Shaping a minibinder against a Selenomonas DUF4406 protein

Our starting design was a helical minibinder of 65 residues, and it had no clearly predicted seat on its target, a DUF4406 domain-containing protein from Selenomonas. Every binding outcome here was inferred from predicted structures, and nothing was measured.

The target: MNLEGKIVFIAGAITGVTDYKEQFTSAEKNLQEQGATVINPAVLPSGLKWADYLRITKEMLQCADVVYVLPCWANSKGVLEELEVARKLDKEIIYAPTDEVDYAPLPWEPYVMSPFRAIQALGDMKEQFEAWDDVAALDMACRAIQYCWKNQPKQRI

The starting design: QDVLDFVQDEVDDYDGDLDEETEEMIDDLLDIAEILSIGEKIFPNSKRVQQGAKFYKKIVKALLS

Predicted structure:
């Protein structure tokens, strides 16, 4: 894809991810090779308070034309908040390729709950469970919704 | 079998307290079930969606038992 002249913000999980800086750096290099100017939030110091991190990354996101989302984002409260901001600002959202396939997003009708809200609700529920099997089951539900969201059929007339 | 029908049955059988927090949780559970039900219909061959819906039923049963 050609990202010449685009400012691209990288969104991805940090909490609980031991190699997150390498993941963000690899994505940055790939995006720069496609002509993008990259805003990489992983350059921020690891010692920041969470609220200050979110405040800074929210401003970074406002400067971007495109949000590039790294794999396995469904379990990250930070990424989910950034995606909510990105959708409110009508930013273009691109999901990084995964081994599990890039699909068109689902045609979510706003019947009752957005997929974004659903992923947040499931993520919050994880804190209510102690058994590994129950936490894993919640993770599988989140991944199913993320798959549906990434793989929605494109709008056609 | 369908995840929305399953969750509706569990909600109908629920005999616990219905305070405001519990009512909001039940509403969320039904909404999530609808998303997964739609996902299974659109992606009938997706193992990711099938497994997610299956494990979600387990979670709902645990929450409402």
């Amino acid at each position: 894809m050609n990202l010449e002249g685009k400012i691209v913000f990288i969104a991805g999980a940090i909490t609980g991810v031991t190699d997150y800086k390498e993941q963000f750096t690899s994505a940055e290099k790939n995006l720069q090779e496609q002509g993008a100017t990259v805003i990489n939030p992983a350059v921020l110091p690891s010692g920041l308070k969470w609220a200050d991190y979110l405040r800074i990354t929210k401003e970074m996101l406002q400067c971007a034309d495109v949000v590039y989302v790294l794999p396995c984002w469904a379990n990250s409260k930070g990424v989910l908040e950034e995606l909510e901001v990105a959708r409110k600002l009508d930013k273009e959202i691109i999901y990084a390729p995964t081994d599990e396939v890039d699909y068109a997003p689902l045609p979510w009708e706003p019947y009752v709950m957005s997929p974004f809200r659903a992923i947040q609700a499931l993520g919050d529920m994880k804190e209510q469970f102690e058994a590994w099997d129950d936490v894993a089951a919640l993770d599988m539900a989140c991944r199913a919704i993320q798959y549906c969201w990434k793989n929605q059929p494109k709008q056609r007339i | 079998q369908d995840v929305l029908d399953f969750v509706q049955d569990e909600v109908d059988d629920y005999d616990g307290d219905l305070d405001e927090e519990t009512e909001e949780m039940i509403d969320d559970l039904l909404d999530i079930a609808e998303i997964l039900s739609i996902g299974e219909k659109i992606f009938p061959n997706s193992k990711r969606v099938q497994q997610g819906a299956k494990f979600y039923k387990k979670i709902v049963k645990a929450l409402l038992s």

Each mutant was compared with the parent sequence, meaning the best design up to that point. Mutations always refer to the binder.

We begin with D28A+I42K, in the second helix, which was predicted to reduce affinity. It removed a negative charge and added a positive one. Neither design had a reliable placement, so contacts could not explain the difference.

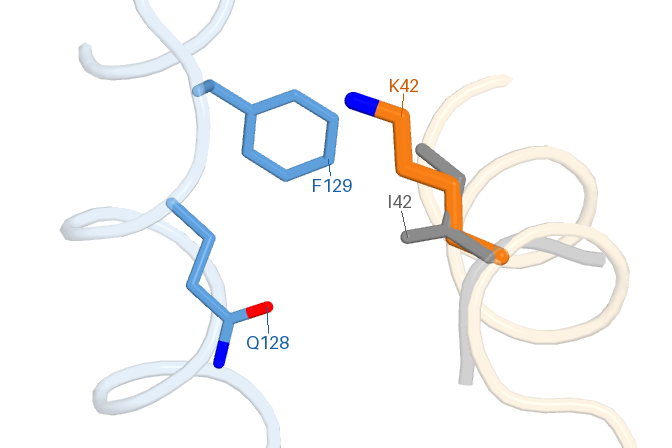
I42K near target Q128 and F129, with the old binder overlaid on the new pose, the old side chain gray, the new one orange and target residues blue. Only one of the repeated predictions is pictured each time, with dashes for its possible hydrogen bonds; the text goes by what most predictions agree on, which may be fewer bonds.

There was reason to expect that G39Y+R48I made binding stronger, and a well-defined complex emerged. In the second helix, Y39 lay against the target's I145 and C148 and hydrogen-bonded to its Q152. In the third, I48 met target A144 and Y147. A ring in place of glycine and a hydrocarbon in place of a charge both plausibly suited this largely nonpolar surface. This became the parent sequence.

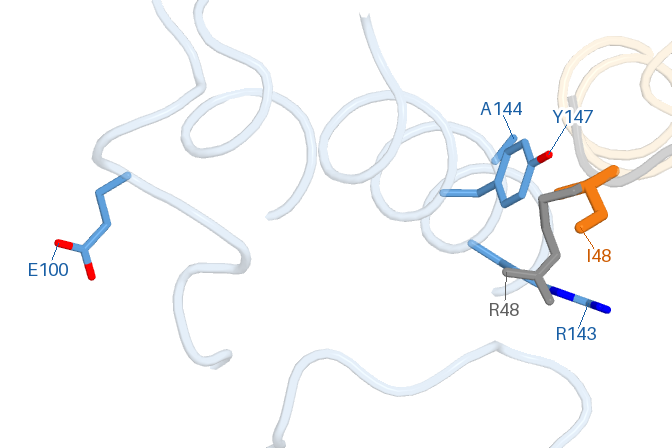
R48I beside target R143, A144 and Y147.

With I35M+F55W, predicted binding went down. I35 had touched the target's M113, and F55, in the third helix, its A137 and M140. Both replacements were hydrophobic, yet the placement became uncertain, perhaps because of methionine's flexibility or tryptophan's bulk.

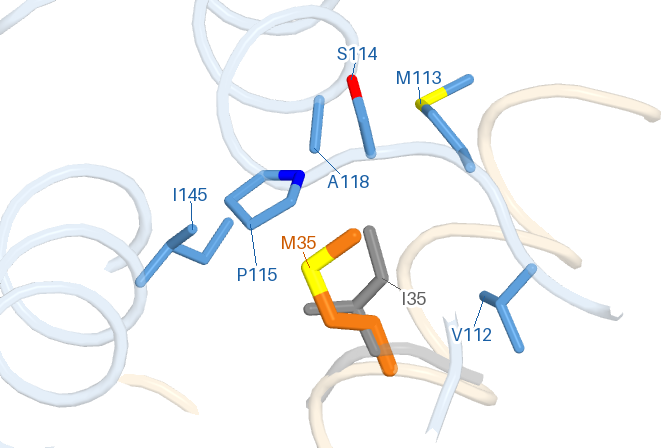
I35M among target V112, M113 and P115.

The binder was next changed by D28S+L63W, and a large impairment was predicted. D28 had rested on target M113, and L63, late in the third helix, on target F129. Shrinking one side chain and enlarging the other left no dependable pose, and either could have been responsible.

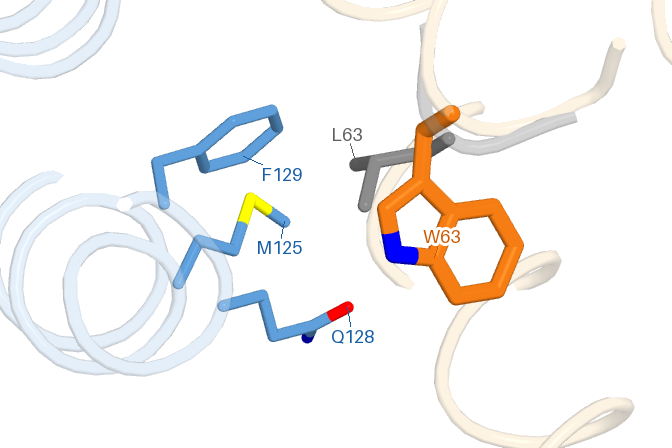
L63W near target M125, Q128 and F129, with the mutant overlaid on the earlier pose.

Relative to the parent sequence, Y39M+I59L made a much poorer predicted binder, with no settled orientation. Methionine lacked the ring and hydroxyl that had engaged target I145, C148 and Q152. Leucine changed the branching at position 59, which had fitted against target F129, D134, A137 and L138.

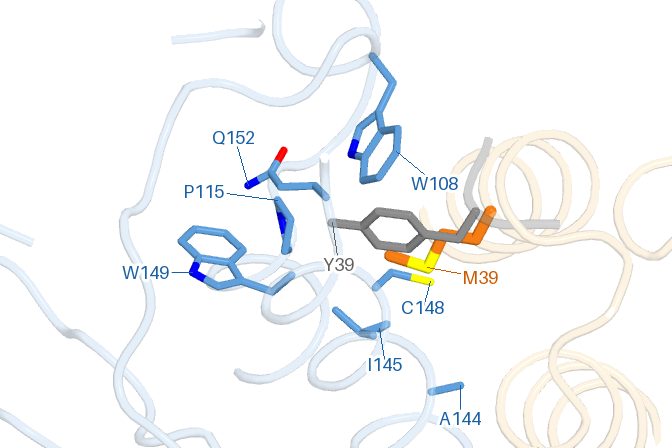
Y39M near target I145, C148 and Q152.

In predicted binding, the Y56L mutant was greatly improved. Y56, in the third helix, had pressed on the target's L122 and A141, whereas leucine only grazed them. Binder M25 gained contacts with target M125 and Q128, while binder A62 left target F129. Removing a bulky ring may have let the helices settle more comfortably. Y56L was carried forward.

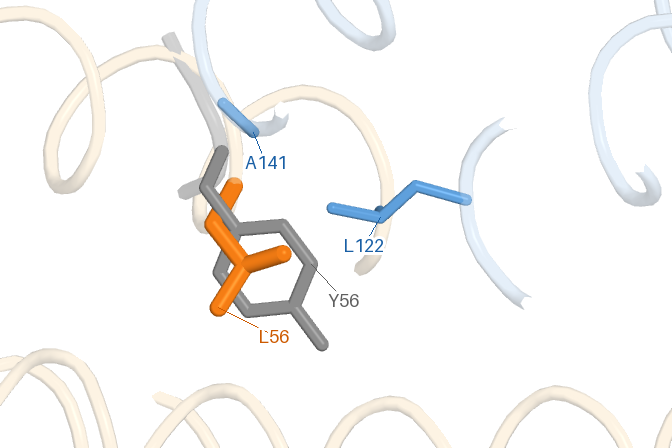
Y56L beside target L122 and A141, with the old binder overlaid on the new pose.

Y39A+I42K was predicted to reduce affinity sharply, and the model no longer placed the binder reliably. Y39 had been touching target W108, I145, C148 and Q152, and I42 had met target P153. Alanine gave up both the ring and its hydrogen bond, while lysine brought charge to a nonpolar contact.

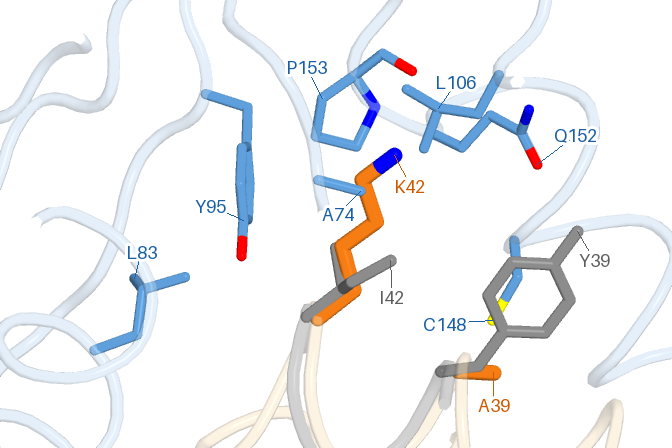
Y39A+I42K near target C148, Q152 and P153, with the mutant overlaid on the earlier pose.

We could expect I59H to make binding much weaker. This single mutation was enough to unsettle the complex. Isoleucine had nestled among the target's F129, D134, A137 and L138, and that mostly hydrophobic niche probably suited a flat, polar imidazole poorly.

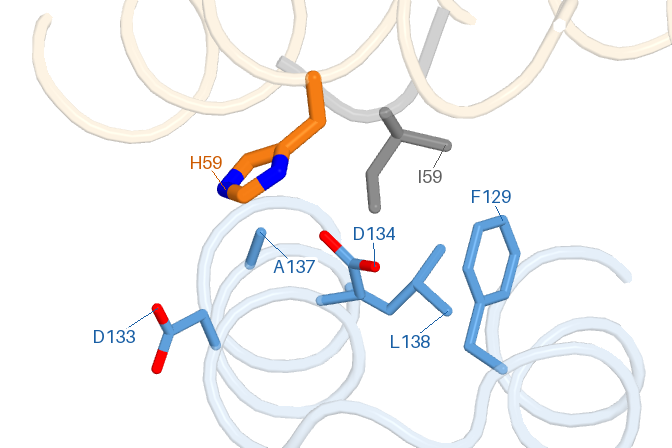
I59H among target F129, D134, A137 and L138, with the mutant overlaid on the earlier pose.

With I32N+I48S, computed binding fell steeply, and no convincing pose remained. I32, in the second helix, had covered target M113, A118 and L122, while I48 had covered target A144 and Y147. Polar replacements presumably served these greasy patches badly, though their separate costs were unknown.

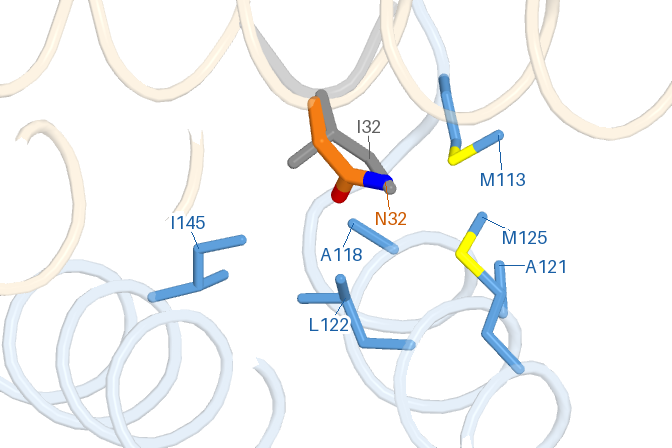
I32N near target M113, A118 and L122, with the mutant overlaid on the earlier pose.

The next change was L36W+G52V, and what followed was a severe predicted impairment. L36 had leaned on the target's I145, and G52 had skimmed its M140, A141 and A144. Both mutations added bulk facing the same target helix, so crowding might explain why the placement became unreliable.

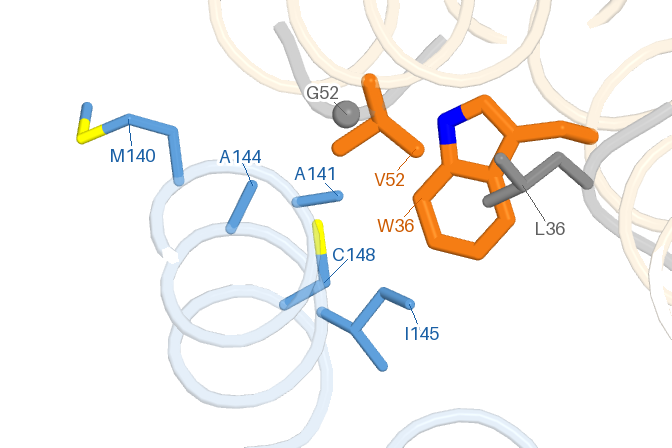
L36W+G52V opposite target M140, A141, A144 and I145.

I35L+F43V made the design a better binder in the prediction. Position 35 moved from target V112 and M113 to P115. In the loop after the second helix, F43 had touched target C148, N151 and Q152, but valine found no consistent partner. Binder V49 picked up target C148, and binder E34 let go of target V112. The gain may have reflected repacking, though neither mutation could be credited alone. Both were kept.

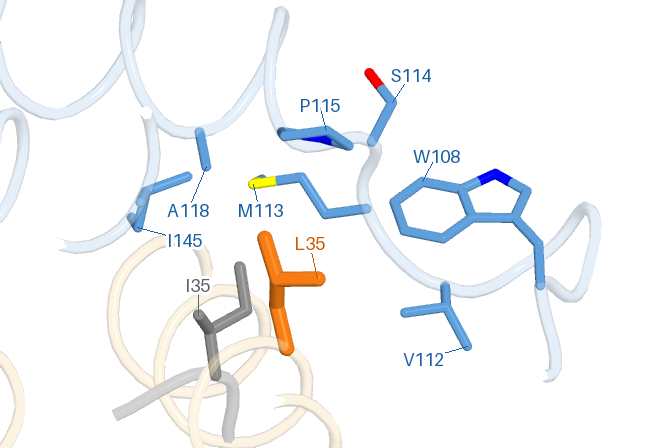
I35L among target V112, M113 and P115.

As for modelled binding, the I42A+F55Y mutant was badly impaired. I42 had lain against target L106 and P107, while alanine merely brushed L106. Y55 kept phenylalanine's contacts with target A137 and M140. Binder L35 and Y39 gained target I145, and binder V43 gained target Y103, but binder V49 lost target C148. The lost hydrophobic bulk at 42 was the more obvious suspect.

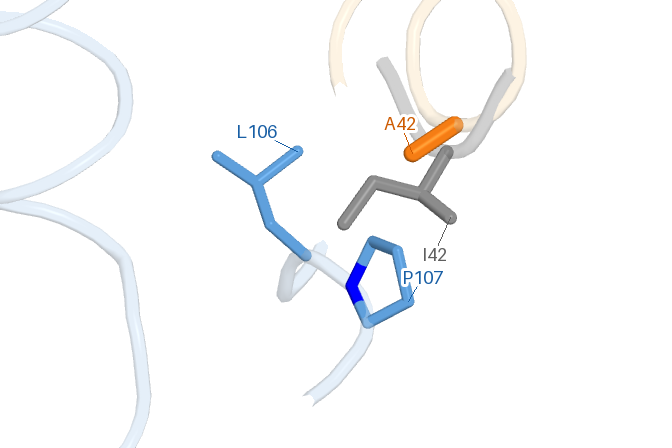
I42A beside target L106 and P107, with the old binder overlaid on the new pose.

V49A+F55Y was predicted to enhance affinity. Alanine, early in the third helix, eased away from target C148, and Y55 again sat on target A137 and M140. Binder K41 now met target E84, and the backbone of binder I42 hydrogen-bonded to target Y95, although binder I59 lost target D134. This became the parent sequence. Since tyrosine was acceptable here, I42A looked more likely to have caused the previous decline.

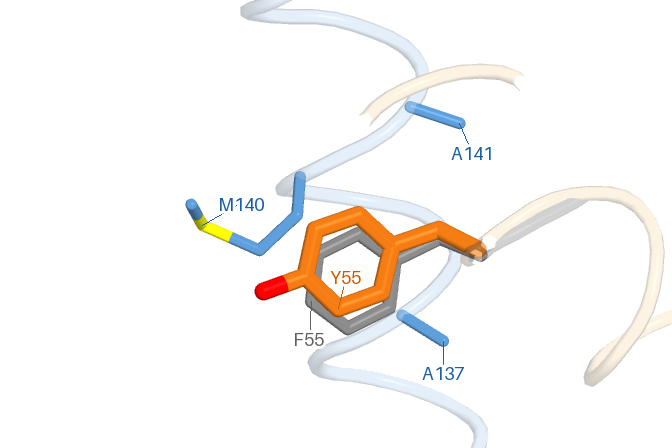
F55Y against target A137, M140 and A141, with the old binder overlaid on the new pose.

There was reason to expect weaker binding from Y39F+K41M. Phenylalanine contacted target P115, I145, C148 and W149, but could not make tyrosine's hydrogen bond to target Q152. Methionine gave up lysine's contact with the acidic target E84. Binder I38 gained target W108, while the backbone bond to target Y95 disappeared. Extra nonpolar contact apparently did not repay the polar losses.

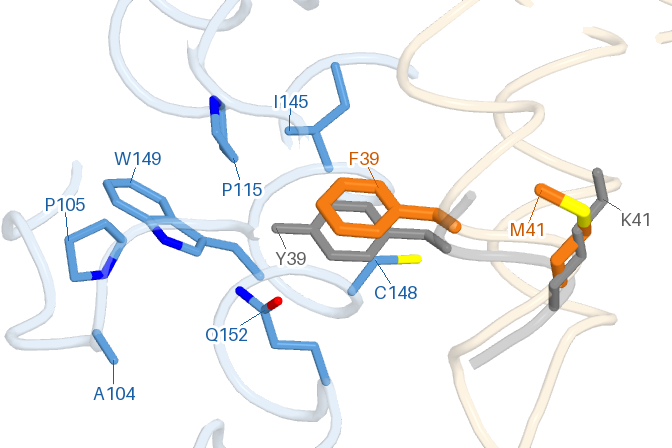
Y39F+K41M with target P115, I145, C148, W149 and Q152.

With L36Y+K41F, predicted binding went down. Y36 retained leucine's contact with target I145, added A144 and hydrogen-bonded to the backbone of target A141. F41, however, had no lasting partner, and the links to target E84 and Y95 were lost. Both mutants replacing K41 thus pointed toward keeping lysine, although neither isolated it.

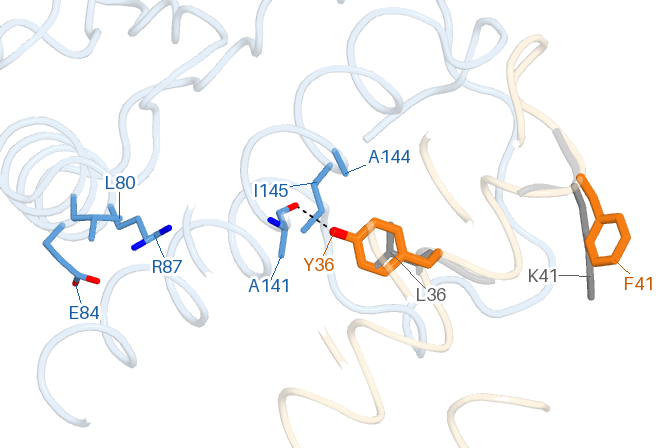
L36Y+K41F with target E84, R87, A141, A144 and I145.

The binder was then changed by Y39V, and the predicted result was a large impairment, with no trustworthy pose. This isolated position 39. Short, branched valine probably could not span tyrosine's reach to target C148 and Q152, and it had no hydroxyl for the hydrogen bond.

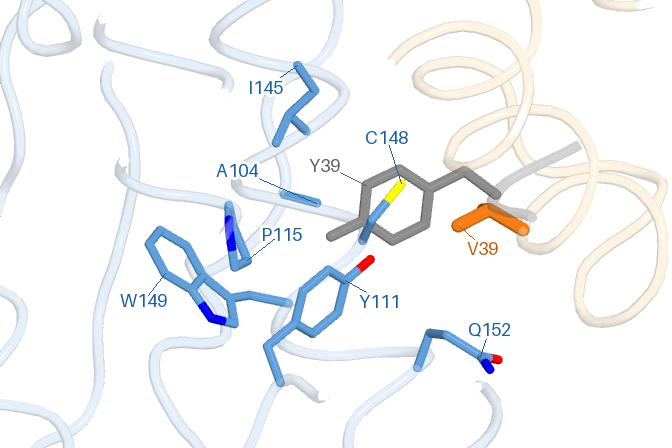
Y39V near target I145, C148 and Q152.

Relative to the parent sequence, L35Y made a far poorer modelled binder. Tyrosine kept leucine's contact with target P115 and added W108 and I145. Binder E34 gained target V112, and binder I38 and I42 gained target W108. But binder Y39 lost its hydrogen bond to target Q152, and binder V43 lost a contact it had made in the parent with target C148. The larger ring seemingly bought local contact at the expense of the neighboring fit.

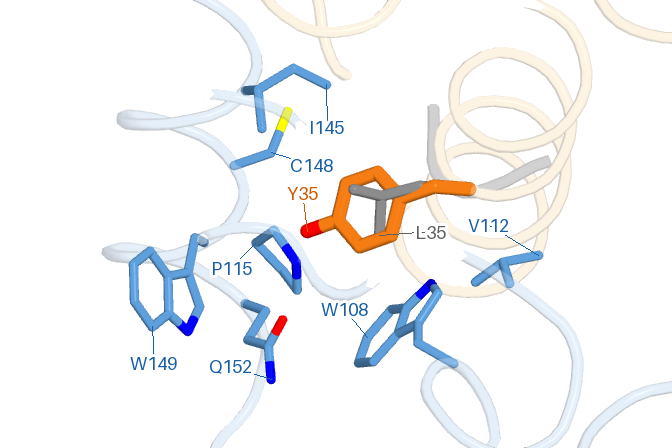
L35Y among target W108, P115 and I145.

The best design overall was therefore the one reached with V49A+F55Y. It carried I35L+G39Y+F43V+R48I+V49A+F55Y+Y56L, had a confidently modelled interface, and was predicted to bind far better than the start.

The final design: QDVLDFVQDEVDDYDGDLDEETEEMIDDLLDIAELLSIYEKIVPNSKIAQQGAKYLKKIVKALLS

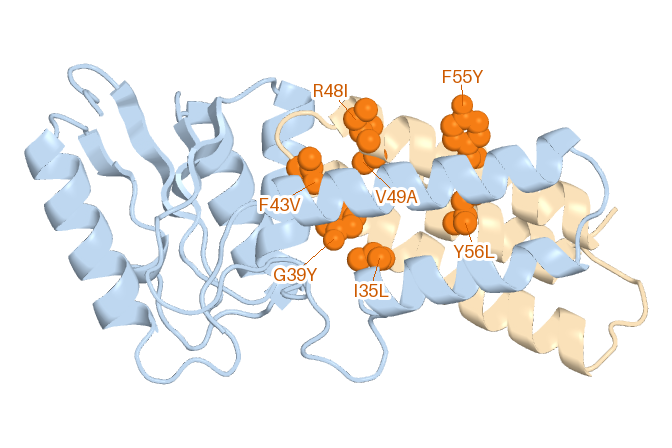
The whole final complex, with the target pale blue, the binder pale orange and side chains differing from the start as orange spheres.

So what did this target want? The predictions favored a hydrophobic face built from the binder's second and third helices. I32 covered target M113, A118 and L122, while L35 and L36 met target P115 and I145. I48 rested on target A144 and Y147, and an aromatic residue at 55 on target A137 and M140. I59 fitted against target F129, A137 and L138, with L63 also on F129. Single mutations supported leucine over tyrosine at both 35 and 56, and isoleucine over histidine at 59.

Around that face, the predictions favored particular polar links: tyrosine at 39 bonding to target Q152, lysine at 41 beside target E84, and isoleucine at 42 meeting target P153 while its backbone bonded to target Y95. Binder K58 also formed salt bridges with target D133 and D134, though it was never varied.

The predictions argued against shrinking Y39 and, less certainly because the mutations came in pairs, against polar residues at 32 and 48, alanine or lysine at 42, and extra bulk at 36, 52, 55 or 63. They favored side chains sized to the available space, even when a larger one touched more of the target.